Nanobody recognition of ribosomal protein uL29

The target was large ribosomal subunit protein uL29 from Candidatus Uhrbacteria.

Target sequence: MDANTLRTKSREILAQDLKEAQARLKELRFKLSSNQLKDVRELRELKRGIARINTILAQTSKDEAGTSV

Starting nanobody, numbered sequentially along the chain: QVQLVESGGGLVQAGDSLRLACAASGITLSDYSMGWFRQAPGKEREYIARIMAVLDIAYYADSVKGRYTISRDNAKNTAYLQMNSLKPEDTANYYCAASPPGKSKTSPSAYLYWGQGTQVTVSS

Modelled complex:
């Protein structure tokens, strides 16, 4: 999902998907540390996705502060 | 009222490809985690694939990994399942399902909305 589409999502939807992604990432990191992870592609995708959601949340937090009527 | 409608099922030969579609109404599909399941006669409903609501990260059951691809088209409010290299054991009724964000799981009980199913039959 591109950044423009992410910006259309409510902060609640972004936060819920972020929580799911972070929980999965913790599980994969545990598997990696115990040599049980055979394919690191999911780990990389999760890290990239989490970073994108956090960036959007930071941007919209600043926009909310600046958009009071 | 939320409605999911599968289409694209049919009779194909082993080795063929088929693309299923799941058209949604009453919800914005890209706000939900999506899953595909299948059920062969006399068997329990089997998890096949899922895609996260926002991140679009896809996951697959081992039985279909490398052969199936889940995707969605937000403009059409439609999810897809591309099935390649089909085998007779892939014969089943295929269902799409939607789960609230943060609750995407491989269990059927985790999904709130379900389609009626579309039959896929793979002959040798």
């Amino acid at each position: 999902m591109d950044a423009n589409t992410l910006r259309t999502k409510s902060r609640e939807i972004l936060a819920q998907d972020l929580k799911e992604a972070q929980a999965r990432l913790k599980e994969l990191r545990f598997k990696l540390s115990s040599n049980q992870l055979k394919d690191v592609r999911e780990l990389r995708e999760l890290k990239r996705g989490i970073a994108r959601i956090n960036t959007i949340l930071a941007q919209t937090s600043k926009d909310e502060a600046g958009t009071s009527v | 009222q939320v409605q999911l409608v599968e289409s694209g099922g049919g009779l194909v030969q082993a080795g063929d490809s088929l693309r299923l579609a799941c058209a949604a109404s009453g919800i914005t599909l890209s706000d939900y985690s999506m899953g595909w399941f299948r059920q062969a006669p006399g068997k329990e409903r089997e998890y096949i694939a899922r895609i996260m609501a926002v991140l679009d990260i896809a996951y697959y059951a081992d039985s279909v990994k490398g052969r199936y691809t889940i995707s969605r088209d937000n403009a059409k409010n439609t999810a897809y399942l591309q099935m390649n290299s089909l085998k007779p054991e892939d014969t089943a009724n295929y269902y799409c399902a939607a789960s609230p964000p943060g609750k995407s799981k491989t269990s059927p009980s985790a999904y709130l909305y379900w389609g009626q199913g579309t039959q896929v039959t793979v002959s040798s």

All structures and outcomes described here were computed rather than measured.

The first candidate made two replacements in the nanobody, V54R in CDR2 and K103T in CDR3. Val54 had rested against target Leu6, Leu14 and Asp17, while Lys103 grazed target Glu20. Predicted affinity was much lower, and no reliable binding geometry emerged to explain why.

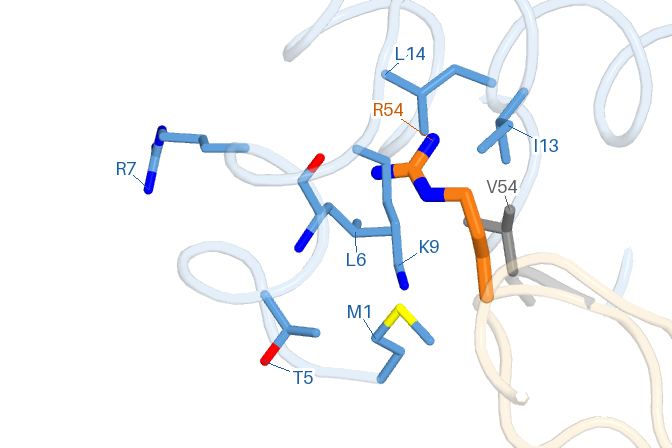
V54R overlaid on the earlier pose near target Leu6 and Leu14, with the old side chain gray, the new orange and the target blue. In every panel, a dashed line is a polar contact in that particular model; some don't hold up in repeat predictions, and the text doesn't count them.

Next came R50K, A53L and L55I in CDR2. Arg50 had formed a salt bridge with target Glu20, the backbones of Ala53 and Leu55 hydrogen-bonded to target Asp17, and Leu55 touched target Gly49 and Ile53. This candidate was predicted to bind far more weakly. Its placement was uncertain, perhaps because reshaped side chains disturbed those backbone bonds.

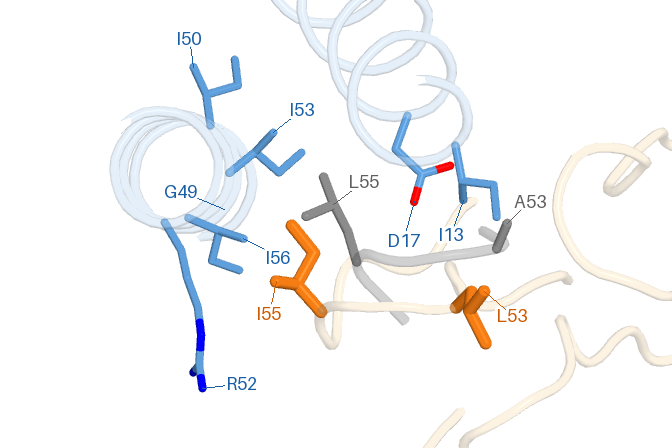
L55I and A53L near target Asp17, Gly49 and Ile53.

V54N, D56F and I57H altered Val54 along with Asp56, which had hydrogen-bonded to the backbone of target Met1, and Ile57, which lay against target Glu45 and Leu46. Predicted affinity was lower. Without a dependable complex, the cause remained open.

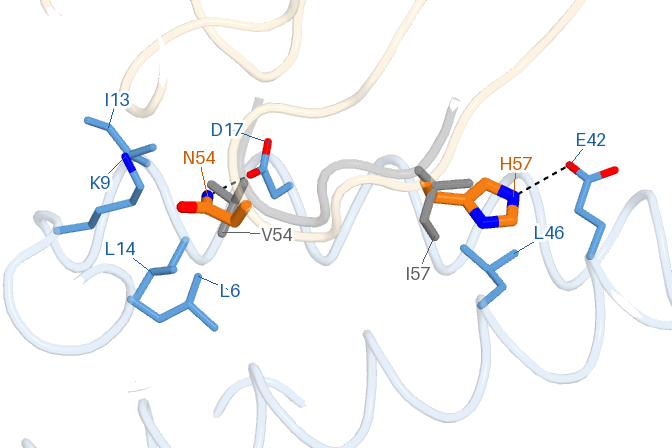
V54N and I57H near target Leu14, Glu42 and Leu46.

K103T and S104I replaced two CDR3 residues that only brushed target Glu20. Predicted affinity was higher, and this candidate became the current lead. Thr103 remained peripheral, but Ile104 reached target Ala23, Arg24 and Glu27, plausibly covering nonpolar parts of that helix. Binder Ser33 and Gly102 gained hydrogen bonds to target Glu20 and Gln16, respectively, and binder Tyr59 met target Arg24.

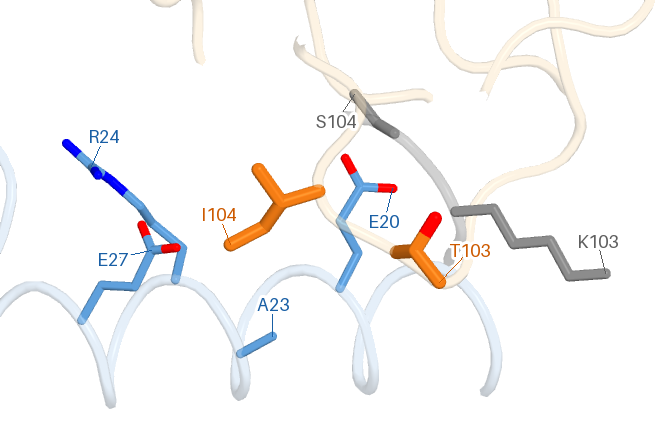
S104I and K103T near target Glu20, Ala23 and Arg24, with the old binder overlaid on the new pose.

L55V, I57L and G102L reshaped the residues facing target Ile53 and Leu46, and the glycine whose backbone bonded to target Gln16 and Glu20. Binding was predicted to be much weaker than for the current lead. No clear pose formed; leucine may have crowded the glycine's close approach.

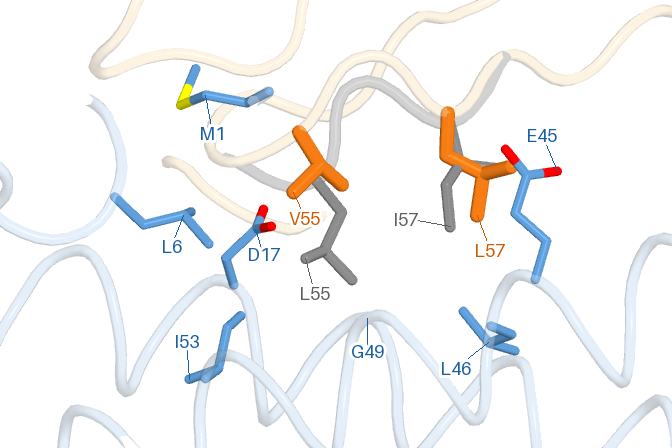
L55V and I57L overlaid on the earlier pose near target Leu46 and Ile53.

Another candidate combined L29F, V54R and I57H. Leu29 in CDR1 had no lasting contact, Val54 touched target Leu14 and Asp17, and Ile57 touched target Glu45 and Leu46. Predicted to bind more tightly, it became the current lead. Arg54 hydrogen-bonded to target Ser10 and lay along Ile13 and Leu14, while His57 hydrogen-bonded to target Glu42 and still touched Leu46. These gains may have outweighed the bonds lost between CDR1 and target Lys9; Phe29 stayed out of steady contact. V54R and I57H had each appeared in unfavorable combinations, so their context apparently mattered.

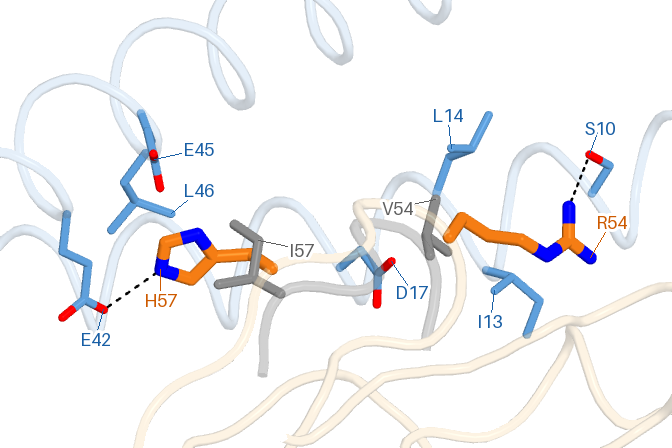
V54R and I57H near target Ser10, Leu14 and Glu42.

D31A, G102K and I104D followed. Asp31 had touched target Lys9 and Ile13, Gly102 supplied backbone bonds, and Ile104 covered target Ala23, Arg24 and Glu27. Predicted affinity was far lower, with no settled pose. New charges may have fitted poorly where CDR3 pressed against the helix.

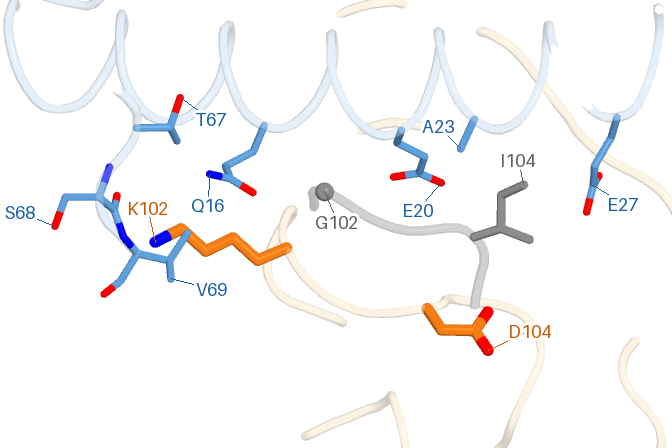
I104D and G102K overlaid on the earlier pose near target Glu20 and Glu27.

P101I and G102D replaced the proline lying against target Ile13 and Gln16 and the glycine bonded to target Gln16 and Glu20. The pair was predicted to bind much more weakly. The complex was poorly defined, possibly because exchanging both proline and glycine changed the loop's shape.

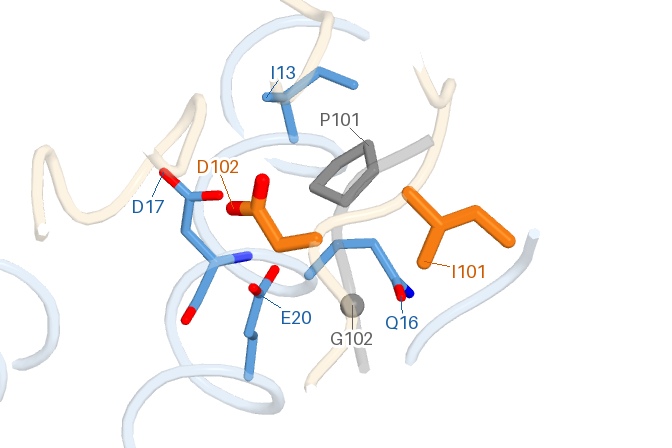
P101I and G102D overlaid on the earlier pose near target Gln16 and Glu20.

M52R and L55H exchanged the methionine resting on target Glu20 and Ala21 and the leucine resting on target Gly49 and Ile53. Much lower predicted affinity resulted, without a trustworthy pose. Polar groups probably suited these packing sites poorly, despite the acidic residues nearby.

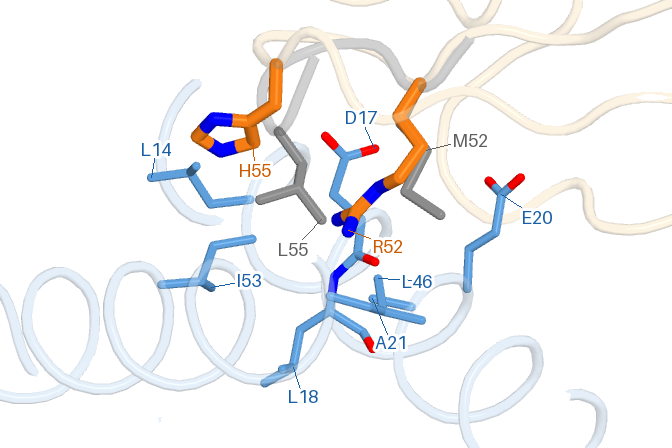
L55H and M52R overlaid on the earlier pose near target Ala21 and Ile53.

R54V, H57I and T103K restored three starting residues. Arg54 and His57 had bonded to target Ser10 and Glu42, while Thr103 skimmed target Glu20. Predicted affinity was much lower. Val54 contacted only target Asp17, Ile57 returned to target Glu45 and Leu46, and binder Pro101 lost target Ile13. Renewed CDR1 bonds to target Lys9 and Glu20 apparently could not compensate.

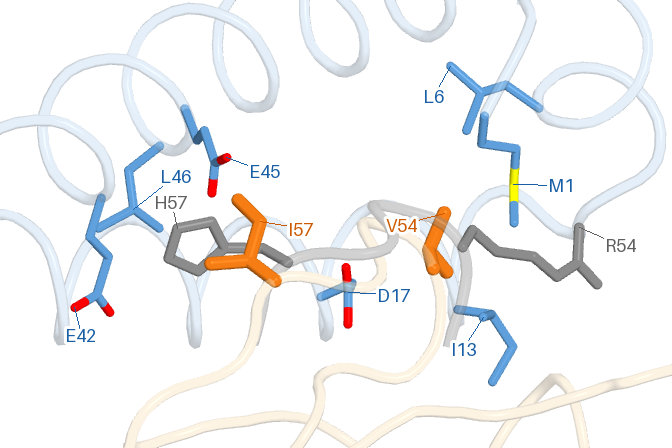
R54V and H57I near target Asp17, Glu42 and Leu46.

S33A and R54M removed a serine at the fringe of target Asp17 and Glu20 and the arginine bonded to target Ser10. Predicted affinity was essentially unchanged, and the current lead was kept. Met54 still touched target Ile13 and Leu14, Ala33 made no steady contact, and binder Asp31 regained its salt bridge to target Lys9. Packing by a long side chain may therefore have mattered more than the Ser10 bond.

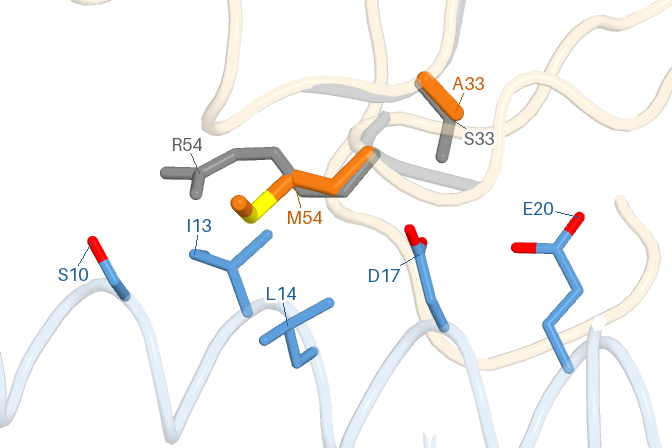
R54M and S33A near target Ser10, Ile13 and Glu20.

L55E, G102D and I104F changed residues that had met target Ile53, Glu20 and Ala23, respectively. This candidate was predicted to bind far more weakly and could not be placed reliably. The added carboxylates may have been repelled by target Asp17 and Glu20.

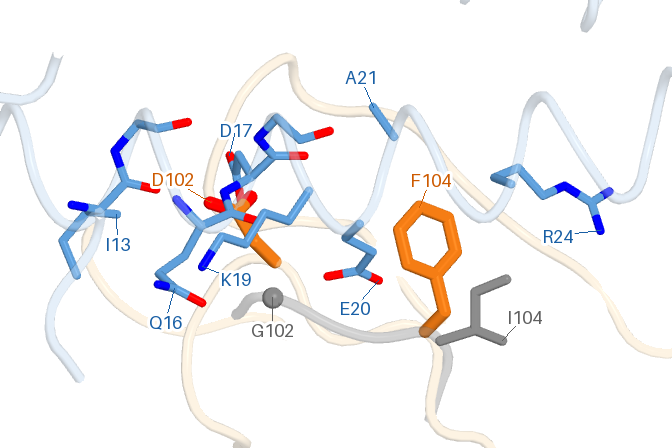
I104F and G102D overlaid on the earlier pose near target Asp17, Glu20 and Arg24.

L55P and A58E replaced the leucine whose backbone bonded to target Asp17 and an alanine just reaching target Glu42. Predicted affinity was far lower, and the geometry was unresolved. Proline cannot donate a backbone hydrogen bond, and glutamate would have approached a like charge; either could have contributed.

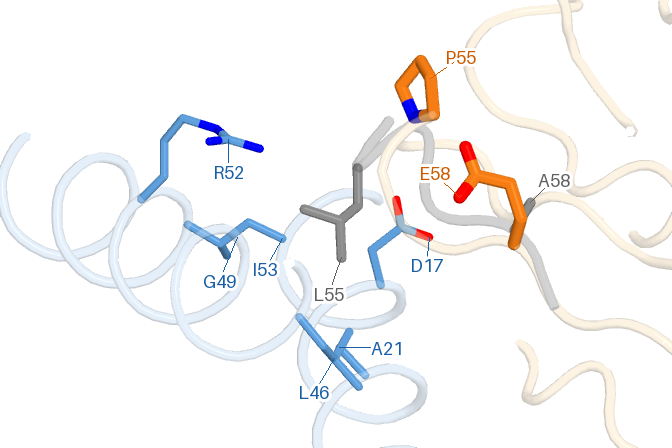
L55P and A58E overlaid on the earlier pose near target Asp17, Leu46 and Ile53.

A53V, A58H and I104H altered residues contacting target Asp17, Glu42 (faintly) and the patch around Ala23, respectively. The prediction was for much weaker binding, with no convincing pose. Crowding in CDR2 or lost aliphatic packing in CDR3 might have been responsible.

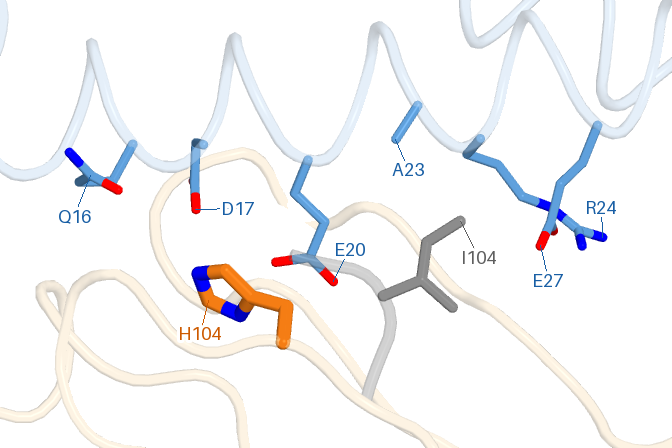
I104H overlaid on the earlier pose near target Ala23, Arg24 and Glu27.

M52F came with S107R and A110E. Met52 had touched target Glu20 and Ala21, whereas neither CDR3 residue made lasting contact. Predicted affinity was higher, and all three were carried into the current lead. Phe52 kept the methionine's contacts and added target Asp17, while Arg107 and Glu110 stayed off the interface. The broader ring offered a likely explanation, although it was never tested alone.

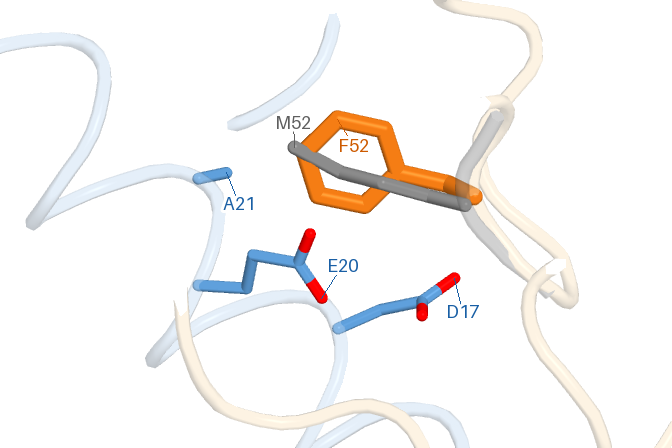
M52F near target Asp17, Glu20 and Ala21.

R54Y and Y59K replaced the arginine spanning target Ser10, Ile13 and Leu14 and the tyrosine that hydrogen-bonded to target Glu20 and leaned on Arg24. Predicted affinity was much lower, with no dependable pose. A rigid ring may have fitted poorly at position 54, or target Arg24 may have repelled the lysine.

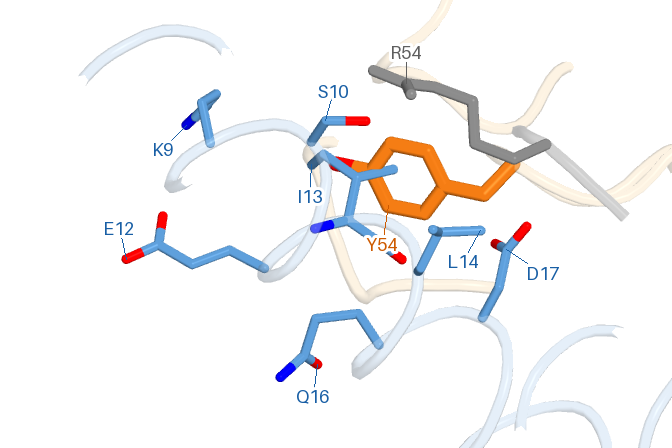
R54Y overlaid on the earlier pose near target Ser10, Ile13 and Leu14.

The best design overall carried L29F, M52F, V54R, I57H, K103T, S104I, S107R and A110E. It was predicted to bind much more tightly than the starting nanobody, through a confidently modelled interface.

Final sequence: QVQLVESGGGLVQAGDSLRLACAASGITFSDYSMGWFRQAPGKEREYIARIFARLDHAYYADSVKGRYTISRDNAKNTAYLQMNSLKPEDTANYYCAASPPGTIKTRPSEYLYWGQGTQVTVSS

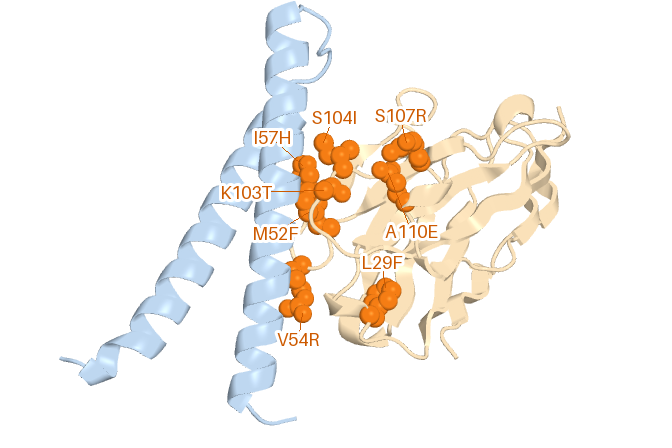
The whole final complex, with the target pale blue, the binder pale orange and the replaced side chains as orange spheres.

For this target, the predictions favored a binder organized around two acidic residues on a helix. Target Asp17 took backbone hydrogen bonds from binder positions 53 to 55, and target Glu20 was held by binder Arg50, Tyr59 and the Gly102 backbone. Around that center, the preferred binder had nonpolar packing from Phe52, Leu55, Pro101 and Ile104, a long flexible side chain such as arginine or methionine at 54, and histidine at 57 to bond with target Glu42.

The predictions disfavored every combination that replaced binder Leu55 or Gly102, enlarged Ala53, or exchanged Ile104 for a charged or aromatic residue. Acidic side chains introduced near the target's carboxylates also fared poorly. Because replacements always came in groups, these preferences were firmer for the combinations than for any single residue.